# Designing a minibinder against the repressor YvoA

The starting design is a 63-residue minibinder that lays one strand alongside an exposed strand of its target, with a helix packed next to the pair. The target is the HTH-type transcriptional repressor YvoA from Rhodobacterales. All structures and binding effects described here are computed predictions, not experimental measurements.

Target sequence: MKEPAAYPELAYRIDRDSAAPLWLQVKQALTATIHDQSMQEQDKLPSESELCRHFDVSRTVIREALAQMVNEGLIYRLQGKGAFVRGRREEQSFAGSTVGFSGELEEKRHSVTRVILRQEVILPTPRMQRFLQVGRDEEVVAIDRVMKVDGIPRAIVRWAMLARVVPGLEALNIQNRSLYDTISRQYGIRLVRAERWIEAVALSAGDAALLGVAERTAALRIESVGASASTQTIEYYTAHYLTDRSRLRFVISATG

Starting binder sequence: SRDEAERVLMYLIQLLQEAHEQGKRARLHIDEYYDDNGSFVATVSLSFDDDDDDTYTVRYTIS

In silico complex, binder last:
Amino acid sequence: MKEPAAYPELAYRIDRDSAAPLWLQVKQALTATIHDQSMQEQDKLPSESELCRHFDVSRTVIREALAQMVNEGLIYRLQGKGAFVRGRREEQSFAGSTVGFSGELEEKRHSVTRVILRQEVILPTPRMQRFLQVGRDEEVVAIDRVMKVDGIPRAIVRWAMLARVVPGLEALNIQNRSLYDTISRQYGIRLVRAERWIEAVALSAGDAALLGVAERTAALRIESVGASASTQTIEYYTAHYLTDRSRLRFVISATG
Amino acid sequence: SRDEAERVLMYLIQLLQEAHEQGKRARLHIDEYYDDNGSFVATVSLSFDDDDDDTYTVRYTIS
């Protein structure tokens, strides 16, 4: 199969029944395409006319999507030449958002699956309120998952994000996708700061059962809060990792 | 180097686990952000049960 010479294949379509604005959907689709096809610096995006035809949307929608991608450093424009990918994946990296499993996402070697325990809009717990610095009425989308490698549970991740920045996320199919790739593509969210706290704990009976281990088995507990470019905290999660079953990798993300 | 930063982090994780086995609490704090030059910075601190004065603090800049 010949490597695409000038343009990527546009495999994604918009969903007019989605709550997400059309421009955001276009941005998400283009971001996903850049990622999925491993596009490099200076690779060219399709013209505005081609994008309008592919997505069946107005030029205004396309211009807004591209403008947002430029503002976020994902692409750049050269007058009279078009739009081009800026840099490699460094612009898409989050500060530490996937510590533990990011290095294991070389899925070519392993089967990684995710069992969704919860995916819904809730009111924030007191701990979420404190870490996100929000009141009790600020809704969040909660997504709790068990992460399995080759069918063996390795981690429980209980994740939340301010619902107002991810409208409709509670209804998206995330069963076989990276959560962070999904929110980047669907909502254009880029985390630029994170704080984490890590300690060793004995698992509760409930968590031990979910992970298929004895009650009070030792695990690493990670608690994390992430902030967007607007300096507002928008993401909170806890994770429990079984270190005796998996090789955890802690990657300090590097983006220039 | 990046390899050195990862080794230091893994060593600090080992200290957390050893403290837990001894019935002591230790907590690792990581603060990550992009500085004014666009460089990724991580500050890593390890503290032991209720004594913030006994912390390890290192700062890494990765460009």
């Amino acid at each position: 199969m010949k490597e695409p010479a000038a343009y990527p294949e546009l495999a994604y379509r918009i969903d007019r029944d989605s709550a997400a604005p059309l421009w955001l959907q276009v941005k998400q689709a283009l971001t996903a395409t850049i990622h999925d096809q491993s596009m490099q610096e200076q690779d060219k995006l399709p013209s505005e006319s081609e994008l309008c035809r592919h997505f069946d949307v107005s030029r205004t929608v396309i211009r807004e999507a591209l403008a947002q991608m430029v503002n976020e450093g994902l692409i750049y424009r050269l007058q009279g030449k078009g739009a081009f990918v800026r840099g490699r994946r460094e612009e898409q990296s989050f500060a530490g958002s996937t510590v533990g499993f990011s290095g294991e996402l070389e899925e070519k070697r392993h089967s990684v699956t995710r069992v969704i325990l919860r995916q819904e809009v809730i009111l924030p717990t007191p701990r979420m309120q404190r870490f996100l610095q929000v009141g009790r009425d600020e809704e969040v989308v909660a997504i709790d998952r068990v992460m399995k490698v080759d069918g063996i549970p390795r981690a429980i991740v209980r994740w939340a994000m301010l619902a107002r920045v991810v409208p409709g996320l509670e209804a998206l199919n995330i069963q076989n996708r990276s959560l962070y790739d999904t929110i980047s593509r669907q909502y254009g969210i880029r985390l630029v700061r994170a704080e984490r706290w890590i300690e060793a704990v004995a698992l509760s009976a409930g968590d031990a059962a979910l992970l298929g281990v004895a009650e009070r088995t030792a695990a690493l507990r990670i608690e994390s809060v992430g902030a967007s470019a607007s300096t507002q905290t928008i993401e909170y999660y806890t994770a429990h990792y079984l270190t005796d079953r998996s090789r955890l990798r802690f990657v300090i993300s590097a983006t220039g | 180097s990046r390899d050195e930063a990862e080794r230091v982090l893994m060593y600090l994780i080992q200290l957390l686990q050893e403290a837990h086995e001894q019935g002591k609490r230790a907590r690792l704090h990581i603060d990550e952000y992009y500085d004014d030059n666009g460089s990724f910075v991580a500050t890593v601190s390890l503290s032991f049960d209720d004594d913030d004065d006994d912390t390890y603090t290192v700062r890494y800049t990765i460009s």

On the binder's first strand, L28, I30 and E32 form backbone hydrogen bonds with target I198, R196 and A194, respectively. From the helix, L9, M10 and I13 rest against target F250, while I13 and L16 cover I198. Binder R2, F40 and I62 gather around target I252. Throughout, residues numbered up to 63 are the binder's, and higher numbers are the target's.

## Round 1: E32→R and Y34→M

This pair is strongly disfavored relative to the starting design. Originally, E32 forms a salt bridge with target R196, while Y34 touches V192 and hydrogen-bonds to T255. The variant cannot be placed reliably, so its contacts are unknown. Repulsion between R32 and R196 is plausible, but its effect cannot be separated from losing the tyrosine. The starting design remains the current lead.

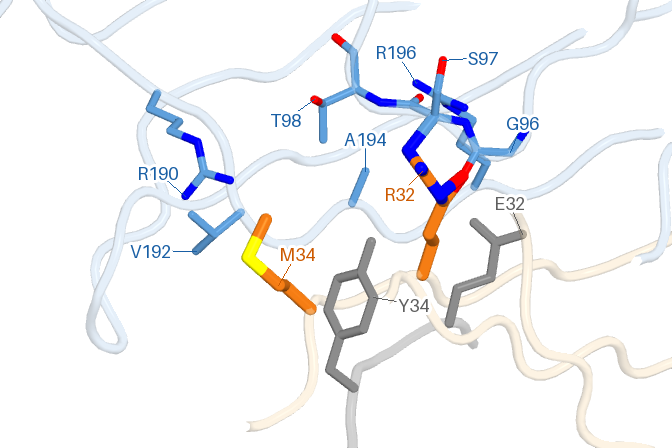
E32→R and Y34→M near target V192, A194 and R196, with old side chains in gray, new ones in orange and target residues in blue. In every panel, a dashed line is a polar contact in that particular model; a bond that most other predictions lack is treated as absent in the text.

## Round 2: D31→R

The substitution is predicted to stabilize the complex and gives the new lead. D31 has a salt bridge with target R193, but also sits close to the negatively charged E195. Arginine gives up the first interaction and pairs with E195 instead. Turning that repulsion into attraction probably explains the gain, which comes even though binder Y34 loses its hydrogen bond to T255.

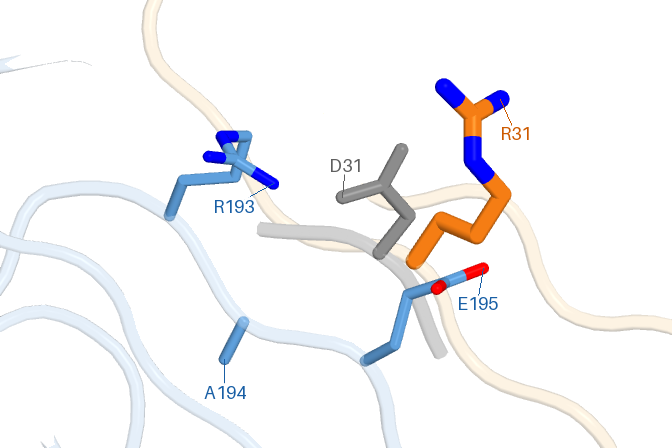
D31→R beside target R193, A194 and E195.

## Round 3: R25→K and R27→T

The variant ranks about level with the current lead and is not kept. K25 preserves the salt bridge to target E199. T27 still lies against W197 and E199, with a hydrogen bond to E199 replacing arginine's salt bridge. Both positions keep their partners, which may be why so little changes.

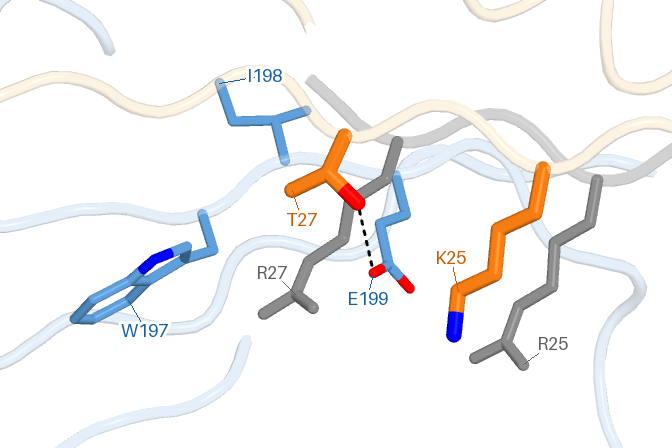
R25→K and R27→T near target W197, I198 and E199.

## Round 4: Q17→R and I30→F

Together these are predicted to diminish binding sharply, and both are discarded. Q17, on the helix, hydrogen-bonds to target T243, whereas arginine only grazes A200, L220 and T243. F30 retains the backbone bond to R196 and adds packing against R196 and I252, while binder I62 loses touch with I252. The missing hydrogen bond or crowding by the larger ring could be responsible.

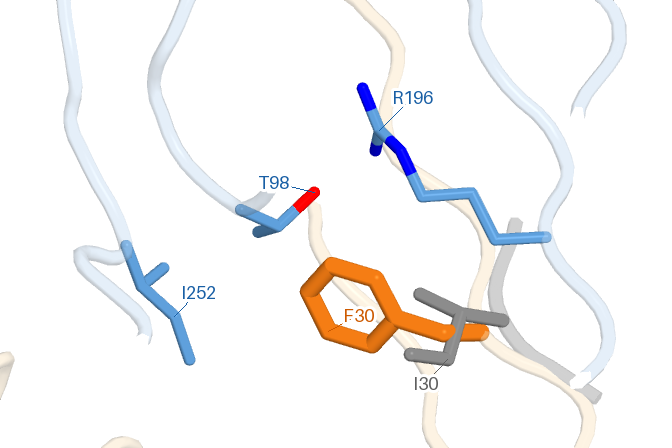
I30→F with target T98, R196 and I252, the old binder overlaid on the new pose.

## Round 5: Y34→P

Proline ranks lower, so the current lead keeps its tyrosine. The contact at this end of the strand shifts from target V192 to R193. Proline has no backbone NH and fits poorly into regular strands, so the cost may reflect backbone geometry as well as the missing aromatic ring.

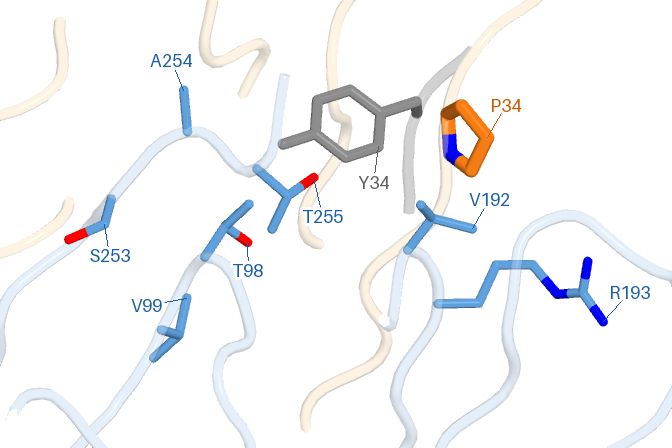
Y34→P near target V192, R193 and T255.

## Round 6: R27→Q

Predicted binding is essentially unchanged, and the current lead stands. Like threonine earlier, glutamine stays against target W197 and E199 and exchanges the salt bridge for a hydrogen bond. A positive charge appears dispensable here when a polar side chain can still reach E199.

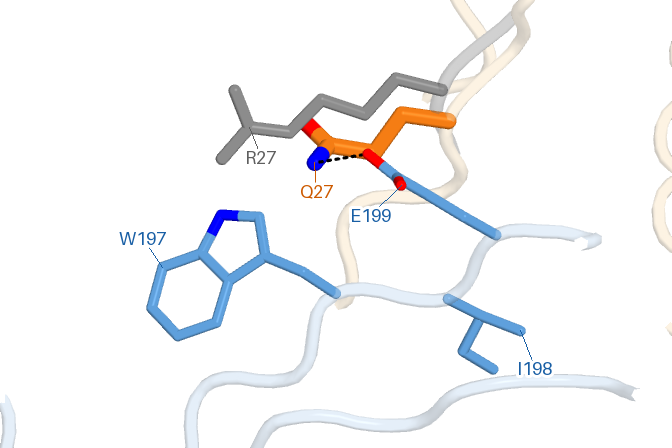
R27→Q alongside target W197, I198 and E199.

## Round 7: R27→T and V44→L

The calculation favors this combination, and both substitutions carry forward. T27 again hydrogen-bonds to target E199 in place of the salt bridge. On the second strand, V44 has no consistent target contact, but the longer leucine reaches F101. Binder L9 also meets F101, and E6 gains a salt bridge with R249.

Since replacing R27 made little difference in rounds 3 and 6, extra hydrophobic packing from L44 is a reasonable guess, though V44→L is not tested alone.

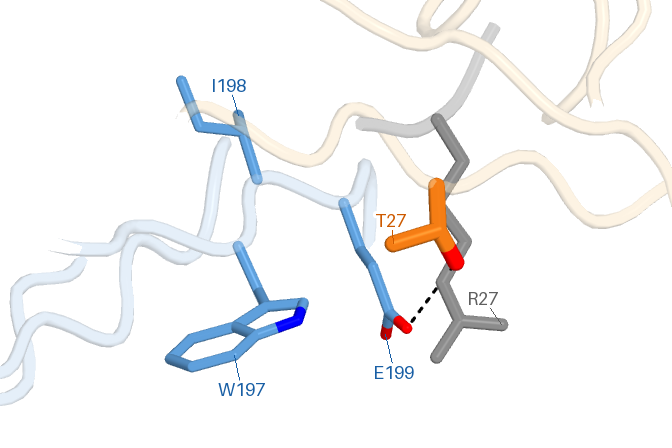
R27→T against target W197, I198 and E199.

## Round 8: L16→A, A26→L and I30→V

This set ranks far below the current lead and is dropped. In the lead, L16 covers target I198, A26 only brushes I198 and E199, and I30 touches F101 while pairing with the R196 backbone. No dependable bound arrangement emerges for the variant. Shrinking two hydrophobic side chains while enlarging a third may upset the packing of helix and strand, but no single substitution can be blamed.

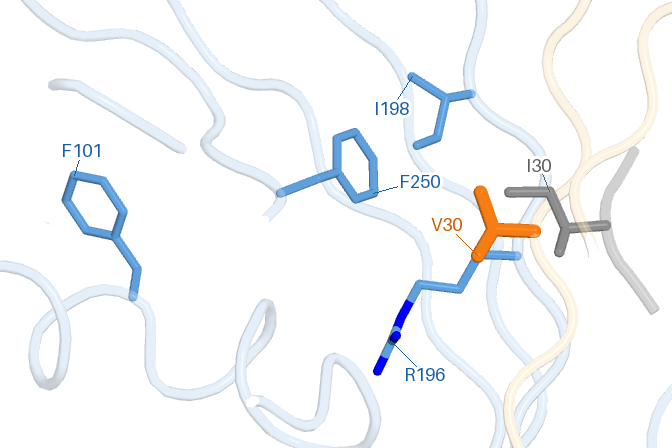
I30→V among target F101, R196, I198 and F250.

## Round 9: Y33→F

The calculation has no clear preference, so Y33 stays. Either ring lies against target R193, suggesting that the tyrosine hydroxyl contributes little at this strand position.

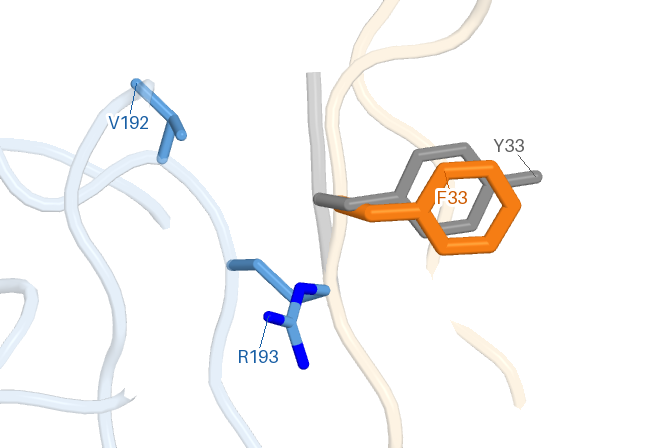
Y33→F next to target V192 and R193.

## Round 10: E6→Q, L16→T and Q17→L

These helix substitutions leave the ranking about where it was and are not adopted. Q6 loses the salt bridge to target R249 but hydrogen-bonds to the backbone of F250 as well as I252. T16 contacts E199 instead of I198. L17 remains against L220 and replaces the hydrogen bond to T243 with packing. The changes may each be minor, or they may offset one another.

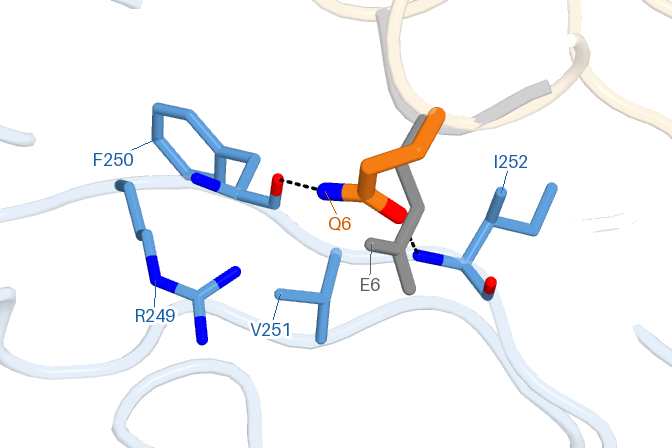
E6→Q beside target R249, F250, V251 and I252.

## Round 11: A5→V and Y33→E

The pair is predicted neither to stabilize nor to destabilize the complex, leaving the current lead in place. On the helix, valine turns a glancing contact with target I252 into closer packing. E33 rests against R193 as tyrosine does, without forming a salt bridge despite the opposite charges. Elsewhere, binder E6 loses its bridge to R249 and M10 loses contact with R249 and F250, possibly cancelling any gain.

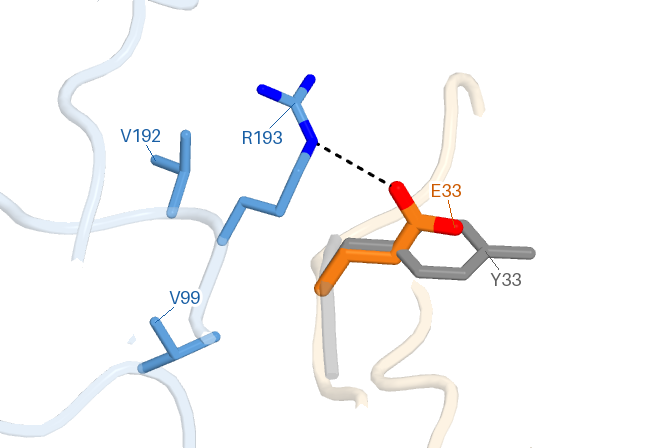
Y33→E with target V99, V192 and R193, the old binder overlaid on the new pose.

## Round 12: R2→Q, E6→D and I30→K

The combination is predicted to destabilize the complex and is set aside. Q2 and D6 both keep their hydrogen bonds to the target I252 backbone, but lose the A254 contact and the R249 salt bridge, respectively. K30 maintains strand pairing, yet trades hydrophobic contact with F101 for a position close to the positive R196. That repulsion is a likely contributor, alongside the losses on the helix.

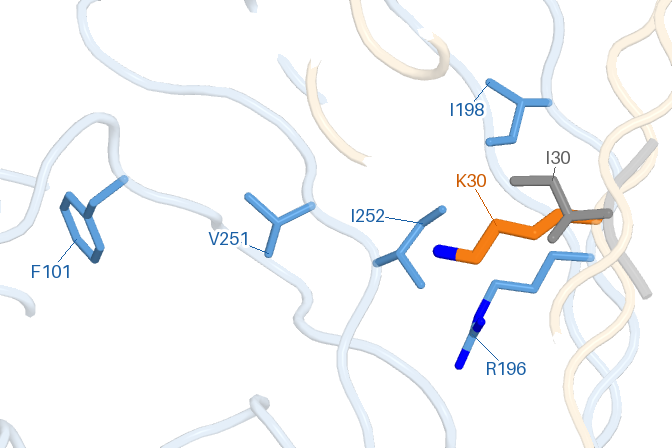
I30→K near target F101, R196, I198 and I252.

## Round 13: Y34→F

Phenylalanine ranks about the same as tyrosine, which is retained. Both touch target V192 and pair with its backbone. Removing the hydroxyl costs a hydrogen bond to the G256 backbone, while F34 picks up packing with V99 and G256. Taken with the proline result, this suggests that the ring and a regular strand backbone matter more than the hydroxyl.

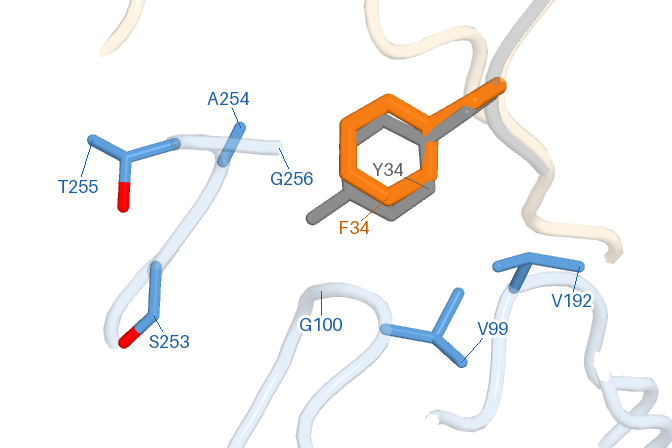
Y34→F among target V99, V192, T255 and G256.

## Round 14: L9→I, M10→E and H29→R

These three are predicted to boost binding, and the variant becomes the current lead. I9 stays on target F250 and exchanges F101 for I252. E10 gives up methionine's packing against R249 and F250 for a salt bridge with R247. R29 keeps the W197 contact and replaces histidine's hydrogen bond to E195 with a salt bridge.

The two new charge pairs plausibly outweigh the losses, including the bridge from binder E6 to R249, although the credit belongs to the set as a whole.

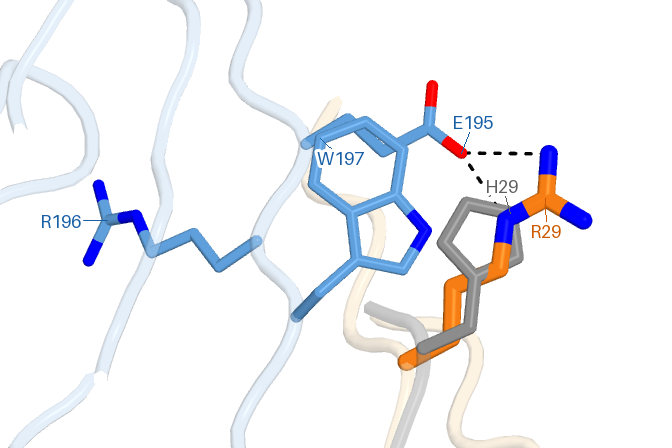
H29→R with target E195, R196 and W197, the old binder overlaid on the new pose.

## Round 15: I9→S, E21→L and R29→E

The calculation heavily disfavors this variant, and the current lead holds. Serine hydrogen-bonds to the target F250 backbone but loses isoleucine's packing against F250 and I252. Position 21 has no lasting target contact in either form. E29 still touches W197, but now puts a negative charge beside E195. Both the repulsion and the lost hydrophobic packing could contribute.

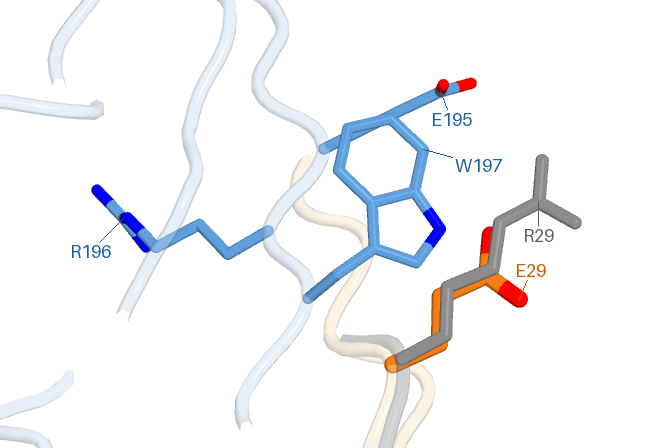
R29→E beside target E195, R196 and W197.

## The resulting design

The best design is the one from round 14, which ranks far higher than the start. It carries L9→I, M10→E, R27→T, H29→R, D31→R and V44→L. In its confidently modelled interface, R29 holds the salt bridge to target E195, while R31 simply packs against that residue.

Final binder sequence: SRDEAERVIEYLIQLLQEAHEQGKRATLRIREYYDDNGSFVATLSLSFDDDDDDTYTVRYTIS

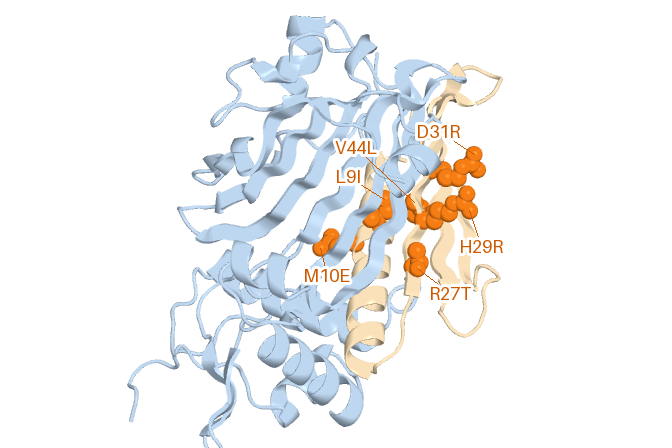
The whole final complex, with the target in pale blue, the binder in pale orange and side chains that differ from the start as orange spheres.

## What YvoA wants from a binder

The predictions favor a strand that pairs with target A194, R196 and I198 through binder positions 32, 30 and 28, with charges matched to the side chains alongside. That means arginine at 29 and 31 near E195, and glutamate at 32 near R196. Only D31→R shows a benefit in isolation. Position 27 accepts arginine, glutamine or threonine beside E199, and position 33 tolerates an aromatic or acidic residue. Tyrosine and phenylalanine serve about equally at 34.

Beside the paired strands, the favored designs keep aliphatic side chains at 9, 28 and 30 against the hydrophobic patch of target I198, F250 and I252. Leucine at 44 and a glutamate at 10 facing R247 each belong to a favored combination.

The predictions argue against proline at 34 and against like charges meeting across the interface: acids at 29 or 31, or bases at 30 or 32. Serine at 9 and every replacement tried for I30 also appear in disfavored designs, always with other substitutions, so isoleucine is the cautious choice at both positions.